# Side-chain substitutions in a nanobody against ribosomal protein bL21

The target is large ribosomal subunit protein bL21.

Target sequence: MFAVIKAGGKQYKVDRNSVIKVEKIDGELGSKIQFDQILMIGEYSKPSFIGTPIVKGAIVTAEITNQLKDNKIIAFKKKRRKNYRRKAGHRQELTELKILDITKQ

Starting nanobody, numbered sequentially along the chain: QLQLVESGGGLVQAGGSMRLSCAASGSGSTDYQGWHRQAPGKQRELVAAIWDEITYYDDSVKGRFTISRDNTKNTVYLQMNSLKVEDTAVYYCARWVEEGYLMEFYWGQGTQVTVSS

In silico complex, binder last:
């Protein structure tokens, strides 16, 4: 069973135990969160059920496993050429999630 | 970027038949190709889809509608038979493109199907 969730303006295809990185969600490591904007639920051996716009009664539960920043390559090349003083670009803050459960009522 | 163009809609009498076409242009591959419809005052709903070689039909159209594809023309069809007034809607084709765990949805502009009694 898999779901397509909407988080941070993007859509993610996930199943149980998937690890994904999304735009930052405040919370401590180990915190559990729920997604209720579920665009689709499918089963690999059966026809899919697709919500348009959403699948009512569907919830995906996830655990925050890391809080991190996206790494940009620009600073590495500038450092080697003695242009290190140039400000690095803004790093996107990301939250790493592990998908715990997908529930459809 | 993928572009979808529907064609084949129009006015038809109840009991009649109509074939919709959805031609795709641009780059991208996907395992999902589908038709959705939106009737006046209702939410857009799935009508028929091809997902990973499996076909799906909404119960209201099963036995009457057939989805098919021609990969050489990058085109998906919806053959609609035994049309009813309640099939009146704007029909949209859709494709989903997967990139890792990210998914992007592409929609056509829609084609009107009107079934008169």
């Amino acid at each position: 069973m898999f779901a397509v969730i909407k988080a941070g303006g993007k859509q993610y295809k996930v199943d149980r135990n998937s690890v994904i990185k999304v735009e930052k969600i405040d919370g401590e490591l180990g915190s559990k969160i729920q997604f209720d904007q579920i665009l689709m639920i499918g089963e690999y051996s059966k026809p899919s059920f697709i919500g348009t716009p959403i699948v009512k009664g569907a919830i995906v539960t996830a655990e925050i496993t890391n809080q991190l920043k996206d790494n940009k390559i620009i600073a590495f090349k500038k450092k080697r050429r003695k242009n290190y003083r140039r400000k690095a670009g803004h790093r996107q803050e990301l939250t790493e999630l592990k998908i715990l459960d997908i529930t459809k009522q | 970027q993928l572009q979808l163009v529907e064609s084949g809609g129009g006015l038809v009498q109840a009991g009649g038949s109509m074939r919709l076409s959805c031609a795709a242009s641009g780059s991208g591959s996907t395992d999902y190709q589908g038709w959705h419809r939106q009737a006046p005052g209702k939410q857009r709903e799935l009508v028929a889809a091809i997902w990973d070689e499996i076909t799906y039909y909404d119960d209201s159209v099963k036995g009457r509608f057939t989805i098919s594809r021609d990969n050489t023309k990058n085109t998906v069809y919806l053959q609609m038979n035994s049309l009813k007034v309640e099939d009146t809607a704007v029909y949209y084709c859709a494709r989903w493109v997967e990139e890792g765990y990210l998914m992007e949805f592409y929609w056509g502009q829609g084609t009107q199907v009107t079934v008169s009694s």

All structures and binding outcomes here are computer predictions, with designs ranked by a model's assessment of the interface and not by experiment.

## 1. What does Y101->A do in CDR3?

Predicted affinity falls sharply. The nanobody's Y101 rests against target Y12 and I20, hydrogen bonds to the backbone of target K21, and pairs backbone to backbone with target K13. Alanine has neither ring nor hydroxyl, and the model cannot place this design reliably. The starting sequence remains the baseline.

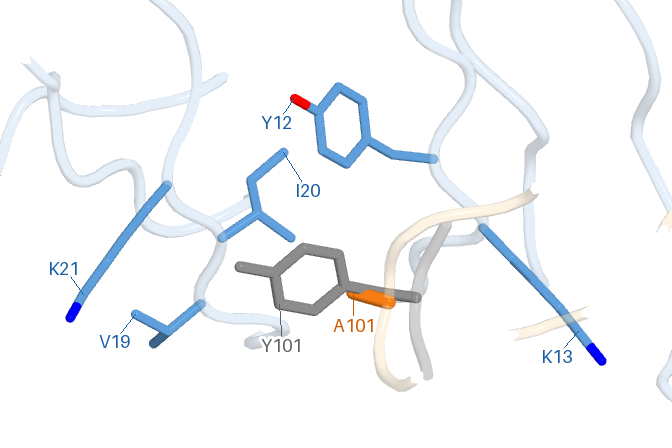
Y101->A, with the old side chain in gray, the new one in orange, and target Y12, K13, I20 and K21 in blue. Throughout, dashed lines are the polar contacts of just the one model drawn; some don't hold up in repeat predictions, and the text doesn't count them.

## 2. How does Y101->V fare?

The modelled interface deteriorates. Valine is hydrophobic, but probably cannot reproduce tyrosine's fit against target Y12 and I20. Its own contacts are uncertain, and Y101 stays.

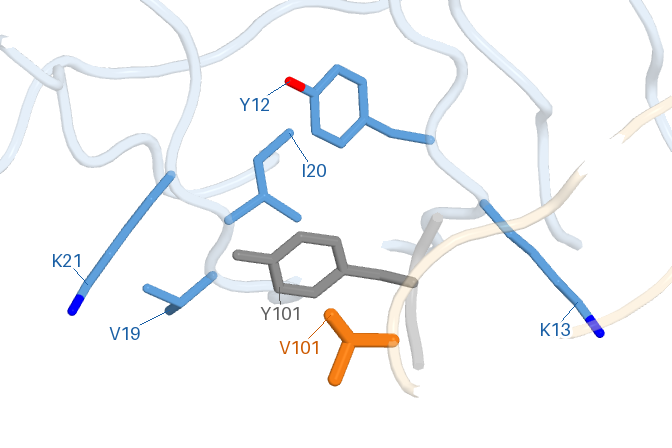
Y101->V laid onto the baseline pose, beside target Y12, I20 and K21.

## 3. What happens with Y101->R?

This design is inferior by the score and is set aside. Arginine is long and can donate hydrogen bonds, but a flexible, charged side chain may be a poor partner for target Y12 and I20. No dependable pose is available to check that idea.

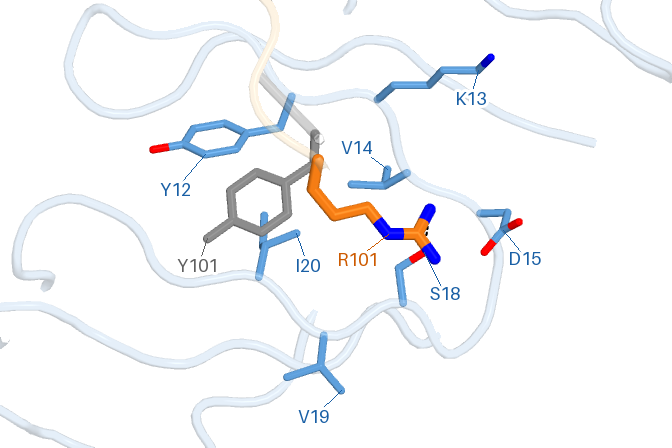
Y101->R near target Y12, K13, D15 and I20.

## 4. Where does Y101->S lead?

It is expected to reduce affinity greatly, so the baseline holds. Serine keeps a hydroxyl, though presumably too close to its own backbone to reach target K21 as tyrosine does. The binding geometry is unresolved.

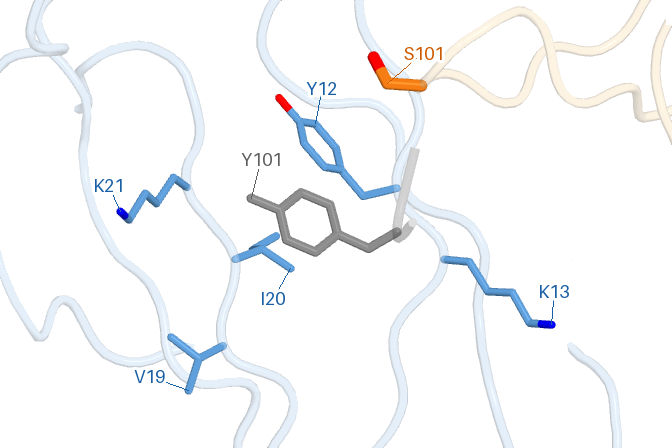
Y101->S superimposed on the baseline pose, with target Y12, I20 and K21.

## 5. What about L102->Y, one position along?

Predicted affinity falls, and leucine is retained. Binder L102 lies against target K10 and Y12, where it can meet lysine's hydrocarbon stem and an aromatic ring. Tyrosine may be too bulky or polar for that spot, although the model offers no trustworthy placement for it.

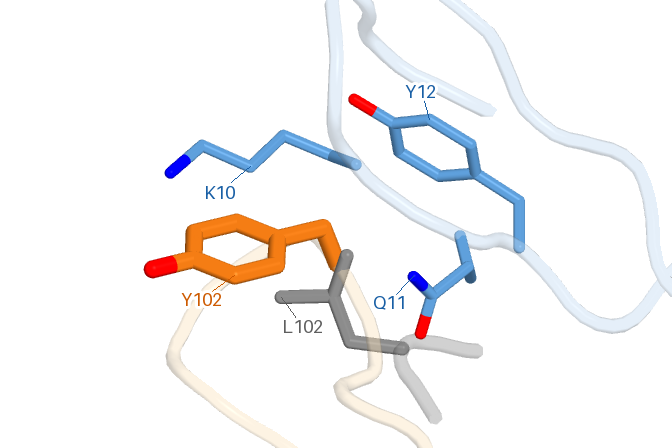
L102->Y beside target K10, Q11 and Y12.

## 6. How does D31->F in CDR1 compare?

The modelled interface improves, making this design the new baseline. Binder D31 has no consistent partner, whereas phenylalanine reaches target F2 and K13. A likely benefit is that its ring covers nonpolar surface that a short, charged aspartate leaves unused.

CDR3 adjusts too. Binder W96 gains a hydrogen bond to target Q11 and contact with L39, and binder M103 trades target V4 for Y12. Binder E98 and F105 lose their packing against target K13 and L39, respectively.

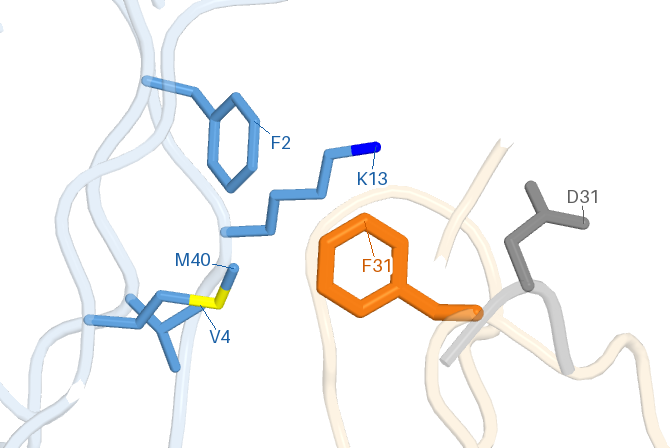
D31->F among target F2, V4, K13 and M40.

## 7. With F31 in place, what does Y101->P do?

Predicted affinity drops steeply, and the design is discarded. Proline removes the aromatic ring, restricts the loop and lacks a backbone NH, which could disturb the pairing with target K13. Without a reliable pose, these effects cannot be separated.

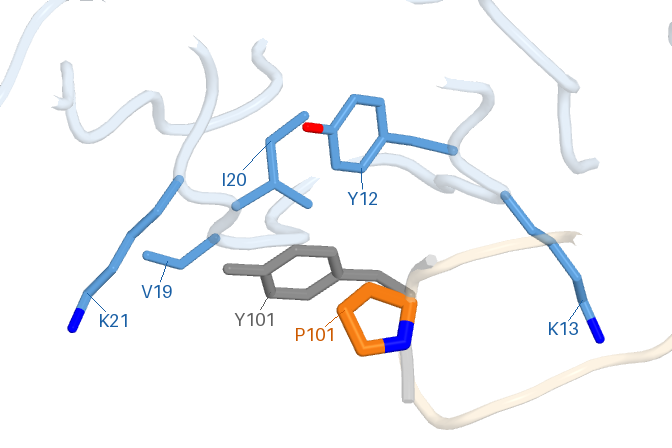
Y101->P with target Y12, K13 and I20.

## 8. What is the effect of Y101->I?

The design is far inferior to the baseline by the score. Isoleucine offers nonpolar bulk, but its branched shape may not replace a flat ring against target Y12 and I20. The model settles on no convincing arrangement.

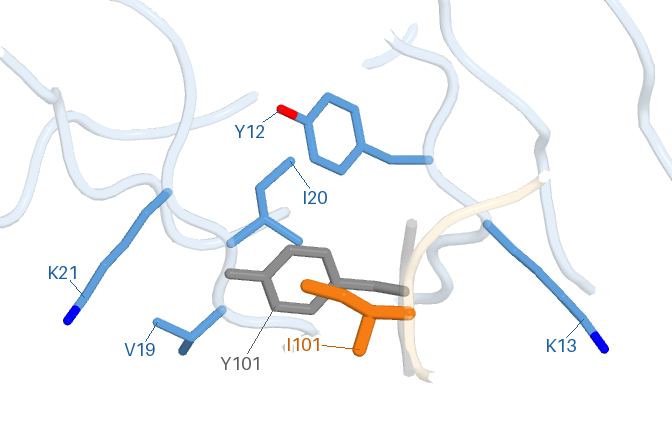
Y101->I near target Y12, V19 and I20.

## 9. And Y101->M?

The modelled interface deteriorates badly, leaving the pose in doubt. Methionine can bend to fit many hydrophobic surfaces, yet it supplies neither tyrosine's ring nor a hydroxyl for the backbone of target K21. Flexibility apparently does not compensate.

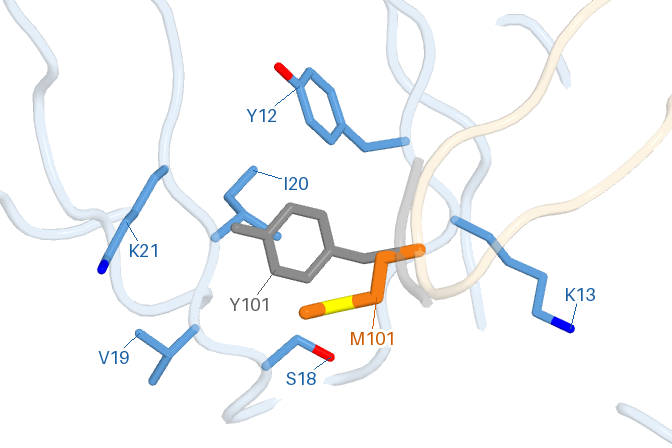
Y101->M alongside target Y12, S18, I20 and K21.

## 10. How does Y101->L turn out?

A large reduction in affinity is expected, again without a well-defined pose. Together with valine, isoleucine and methionine, leucine suggests that hydrophobicity alone does not satisfy the surface around target Y12 and I20. The baseline keeps Y101.

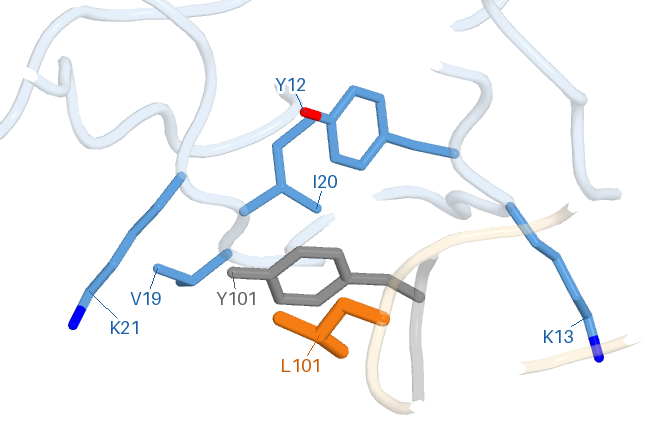
Y101->L beside target Y12, K13 and I20.

## 11. Back in CDR1, what follows from F31->L?

Predicted affinity falls, so F31 stays. Leucine still touches target K13 but no longer reaches F2. Binder W96 also loses its hydrogen bond to target Q11 and its contact with L39, while binder M103 parts from target Y12. The larger aromatic side chain seems to help both by meeting F2 and by supporting the fit of CDR3.

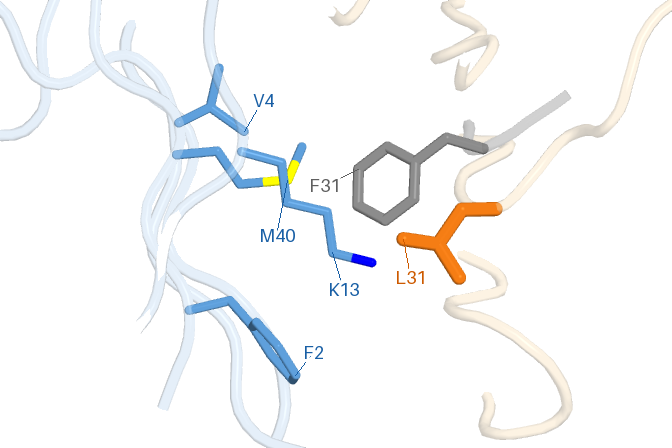
F31->L among target F2, V4, K13 and M40.

## 12. What does W51->R change in CDR2?

This substitution is expected to enhance affinity and joins F31 in the baseline. Before the change, binder W51 lies against target M40, S48 and I50. Arginine instead contacts target F2 and Y44 and hydrogen bonds to the backbone of E43, Y44 and K46.

Loops often expose carbonyl oxygens, and arginine's guanidinium group is well shaped to donate to them, which plausibly explains the gain. Elsewhere, binder W96 exchanges its hydrogen bond with target Q11 for packing, and binder M103 regains target V4.

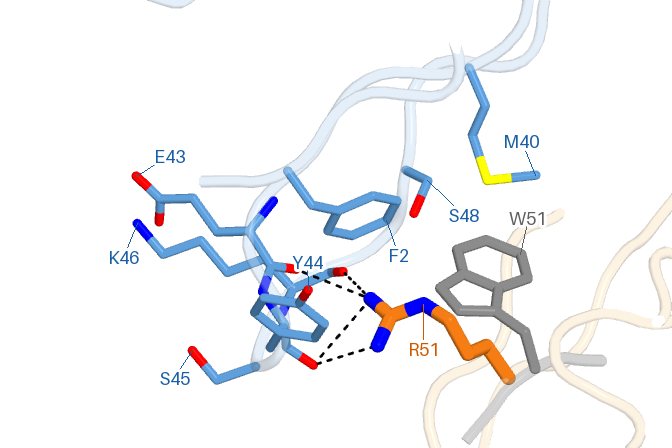
W51->R with target F2, M40, E43, Y44 and K46.

## 13. What comes of Y56->L?

The design is superior by the score, and L56 is carried forward with F31 and R51. Binder Y56 touches only target P47, while leucine extends the contact to S48 and I50. Binder Y32 also gains hydrogen bonds to the backbone and side chain of target S48, although binder R51 loses its bond to the backbone of target E43. The smaller side chain may let this target loop settle more snugly against the nanobody.

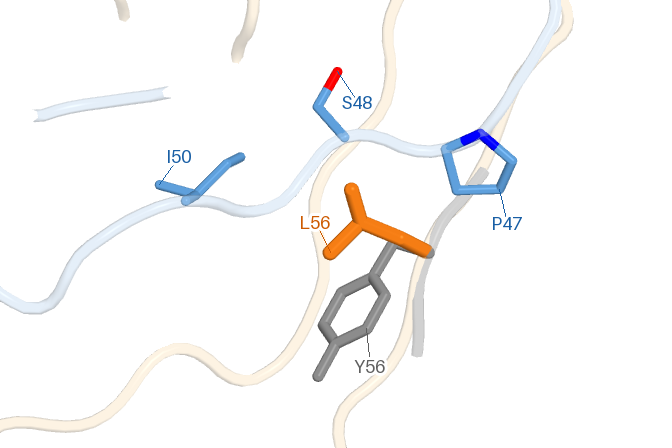
Y56->L beside target P47, S48 and I50.

## 14. How does this baseline respond to Y101->G?

Predicted affinity falls a long way, and the substitution is dropped. Glycine preserves the backbone hydrogen bond with target K13, but the packing against Y12 and I20 and the bond to K21 disappear. Renewed contacts from binder R51 to target E43 and binder E98 to target K13 do not make up the difference. Backbone pairing alone appears insufficient here.

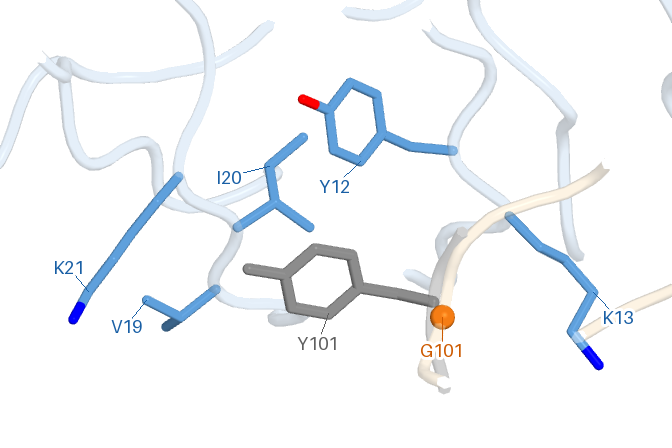
Y101->G with target Y12, K13, I20 and K21.

## 15. What happens with I54->F in CDR2?

The modelled interface deteriorates severely, so I54 remains. Both side chains contact target S45, K46 and P47, so the direct partners do not explain the result.

The ring may shift its neighbours: binder F31 loses target Y44, binder L56 loses target P47, and binder Y32 loses its bond to the side chain of target S48. Binder R51 and M103 do gain contacts, with target E43 and Y12 respectively.

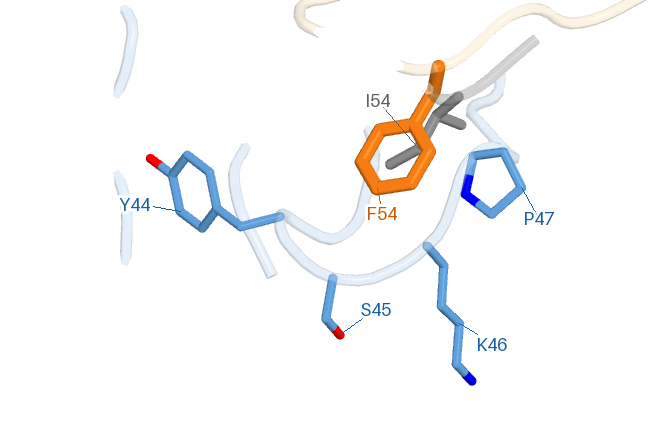
I54->F near target Y44, S45, K46 and P47.

## 16. How does M103->T in CDR3 fare?

It is expected to reduce affinity substantially and is not kept. Binder M103 spans target V4, Q11 and K13 while pairing with the Q11 backbone. Threonine keeps that pairing and the K13 contact and adds a hydrogen bond to Q11, but gives up packing against V4 and Q11.

Further off, binder F31 trades target M40 and Y44 for V4, binder R51 picks up target F2 and G42, and binder Y32 loses its bond to the target S48 backbone. Methionine's long nonpolar side chain seems more valuable than the added polar contact.

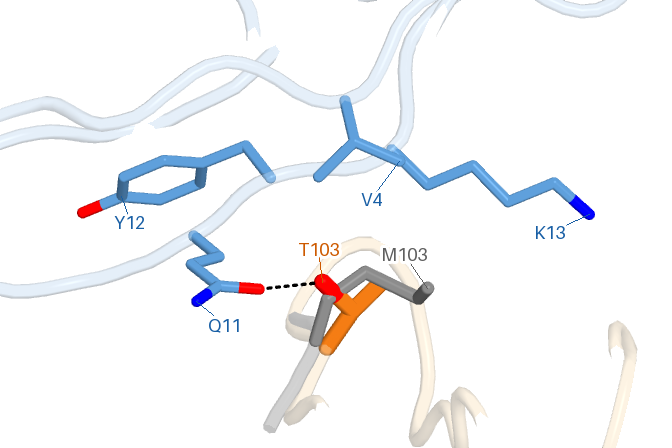
M103->T among target V4, Q11, Y12 and K13.

## What does bL21 want from a binder?

Design 13, D31->F/W51->R/Y56->L, ranks highest. It is far superior to the start by the score, and its interface is confidently predicted.

Its sequence: QLQLVESGGGLVQAGGSMRLSCAASGSGSTFYQGWHRQAPGKQRELVAAIRDEITLYDDSVKGRFTISRDNTKNTVYLQMNSLKVEDTAVYYCARWVEEGYLMEFYWGQGTQVTVSS

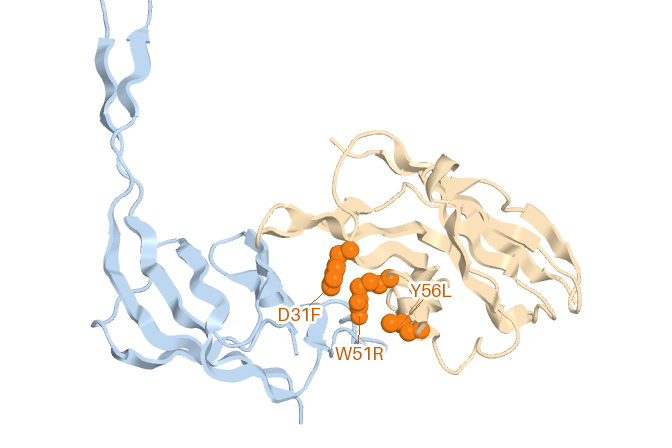
The whole final complex, with the target in pale blue, the binder in pale orange and the D31->F/W51->R/Y56->L side chains as orange spheres.

Along the target strand from K10 to K13, the predictions favor CDR3 backbone pairing backed by well-fitted side chains. Binder position 101 prefers tyrosine, which meets target Y12, I20 and K21, over every replacement tried, though no other aromatic is tested. Leucine is preferred to tyrosine at 102, and methionine to threonine at 103.

Near target F2, they favor an aromatic ring at binder position 31. Around the target loop from Y44 to I50, they favor arginine at binder position 51 to bond with the backbone, and branched aliphatic residues at 54 and 56. Binder Y32, L46 and W96 add packing, and E98 forms a salt bridge with target K13, but their preferences are untested.

The predictions argue against replacing the binder's Y101 ring, making 103 short and polar, or putting the tested aromatics at 54, 56 and 102. Extra bulk appears useful where it reaches unused target surface, as at 31, and costly where a smaller side chain already fits.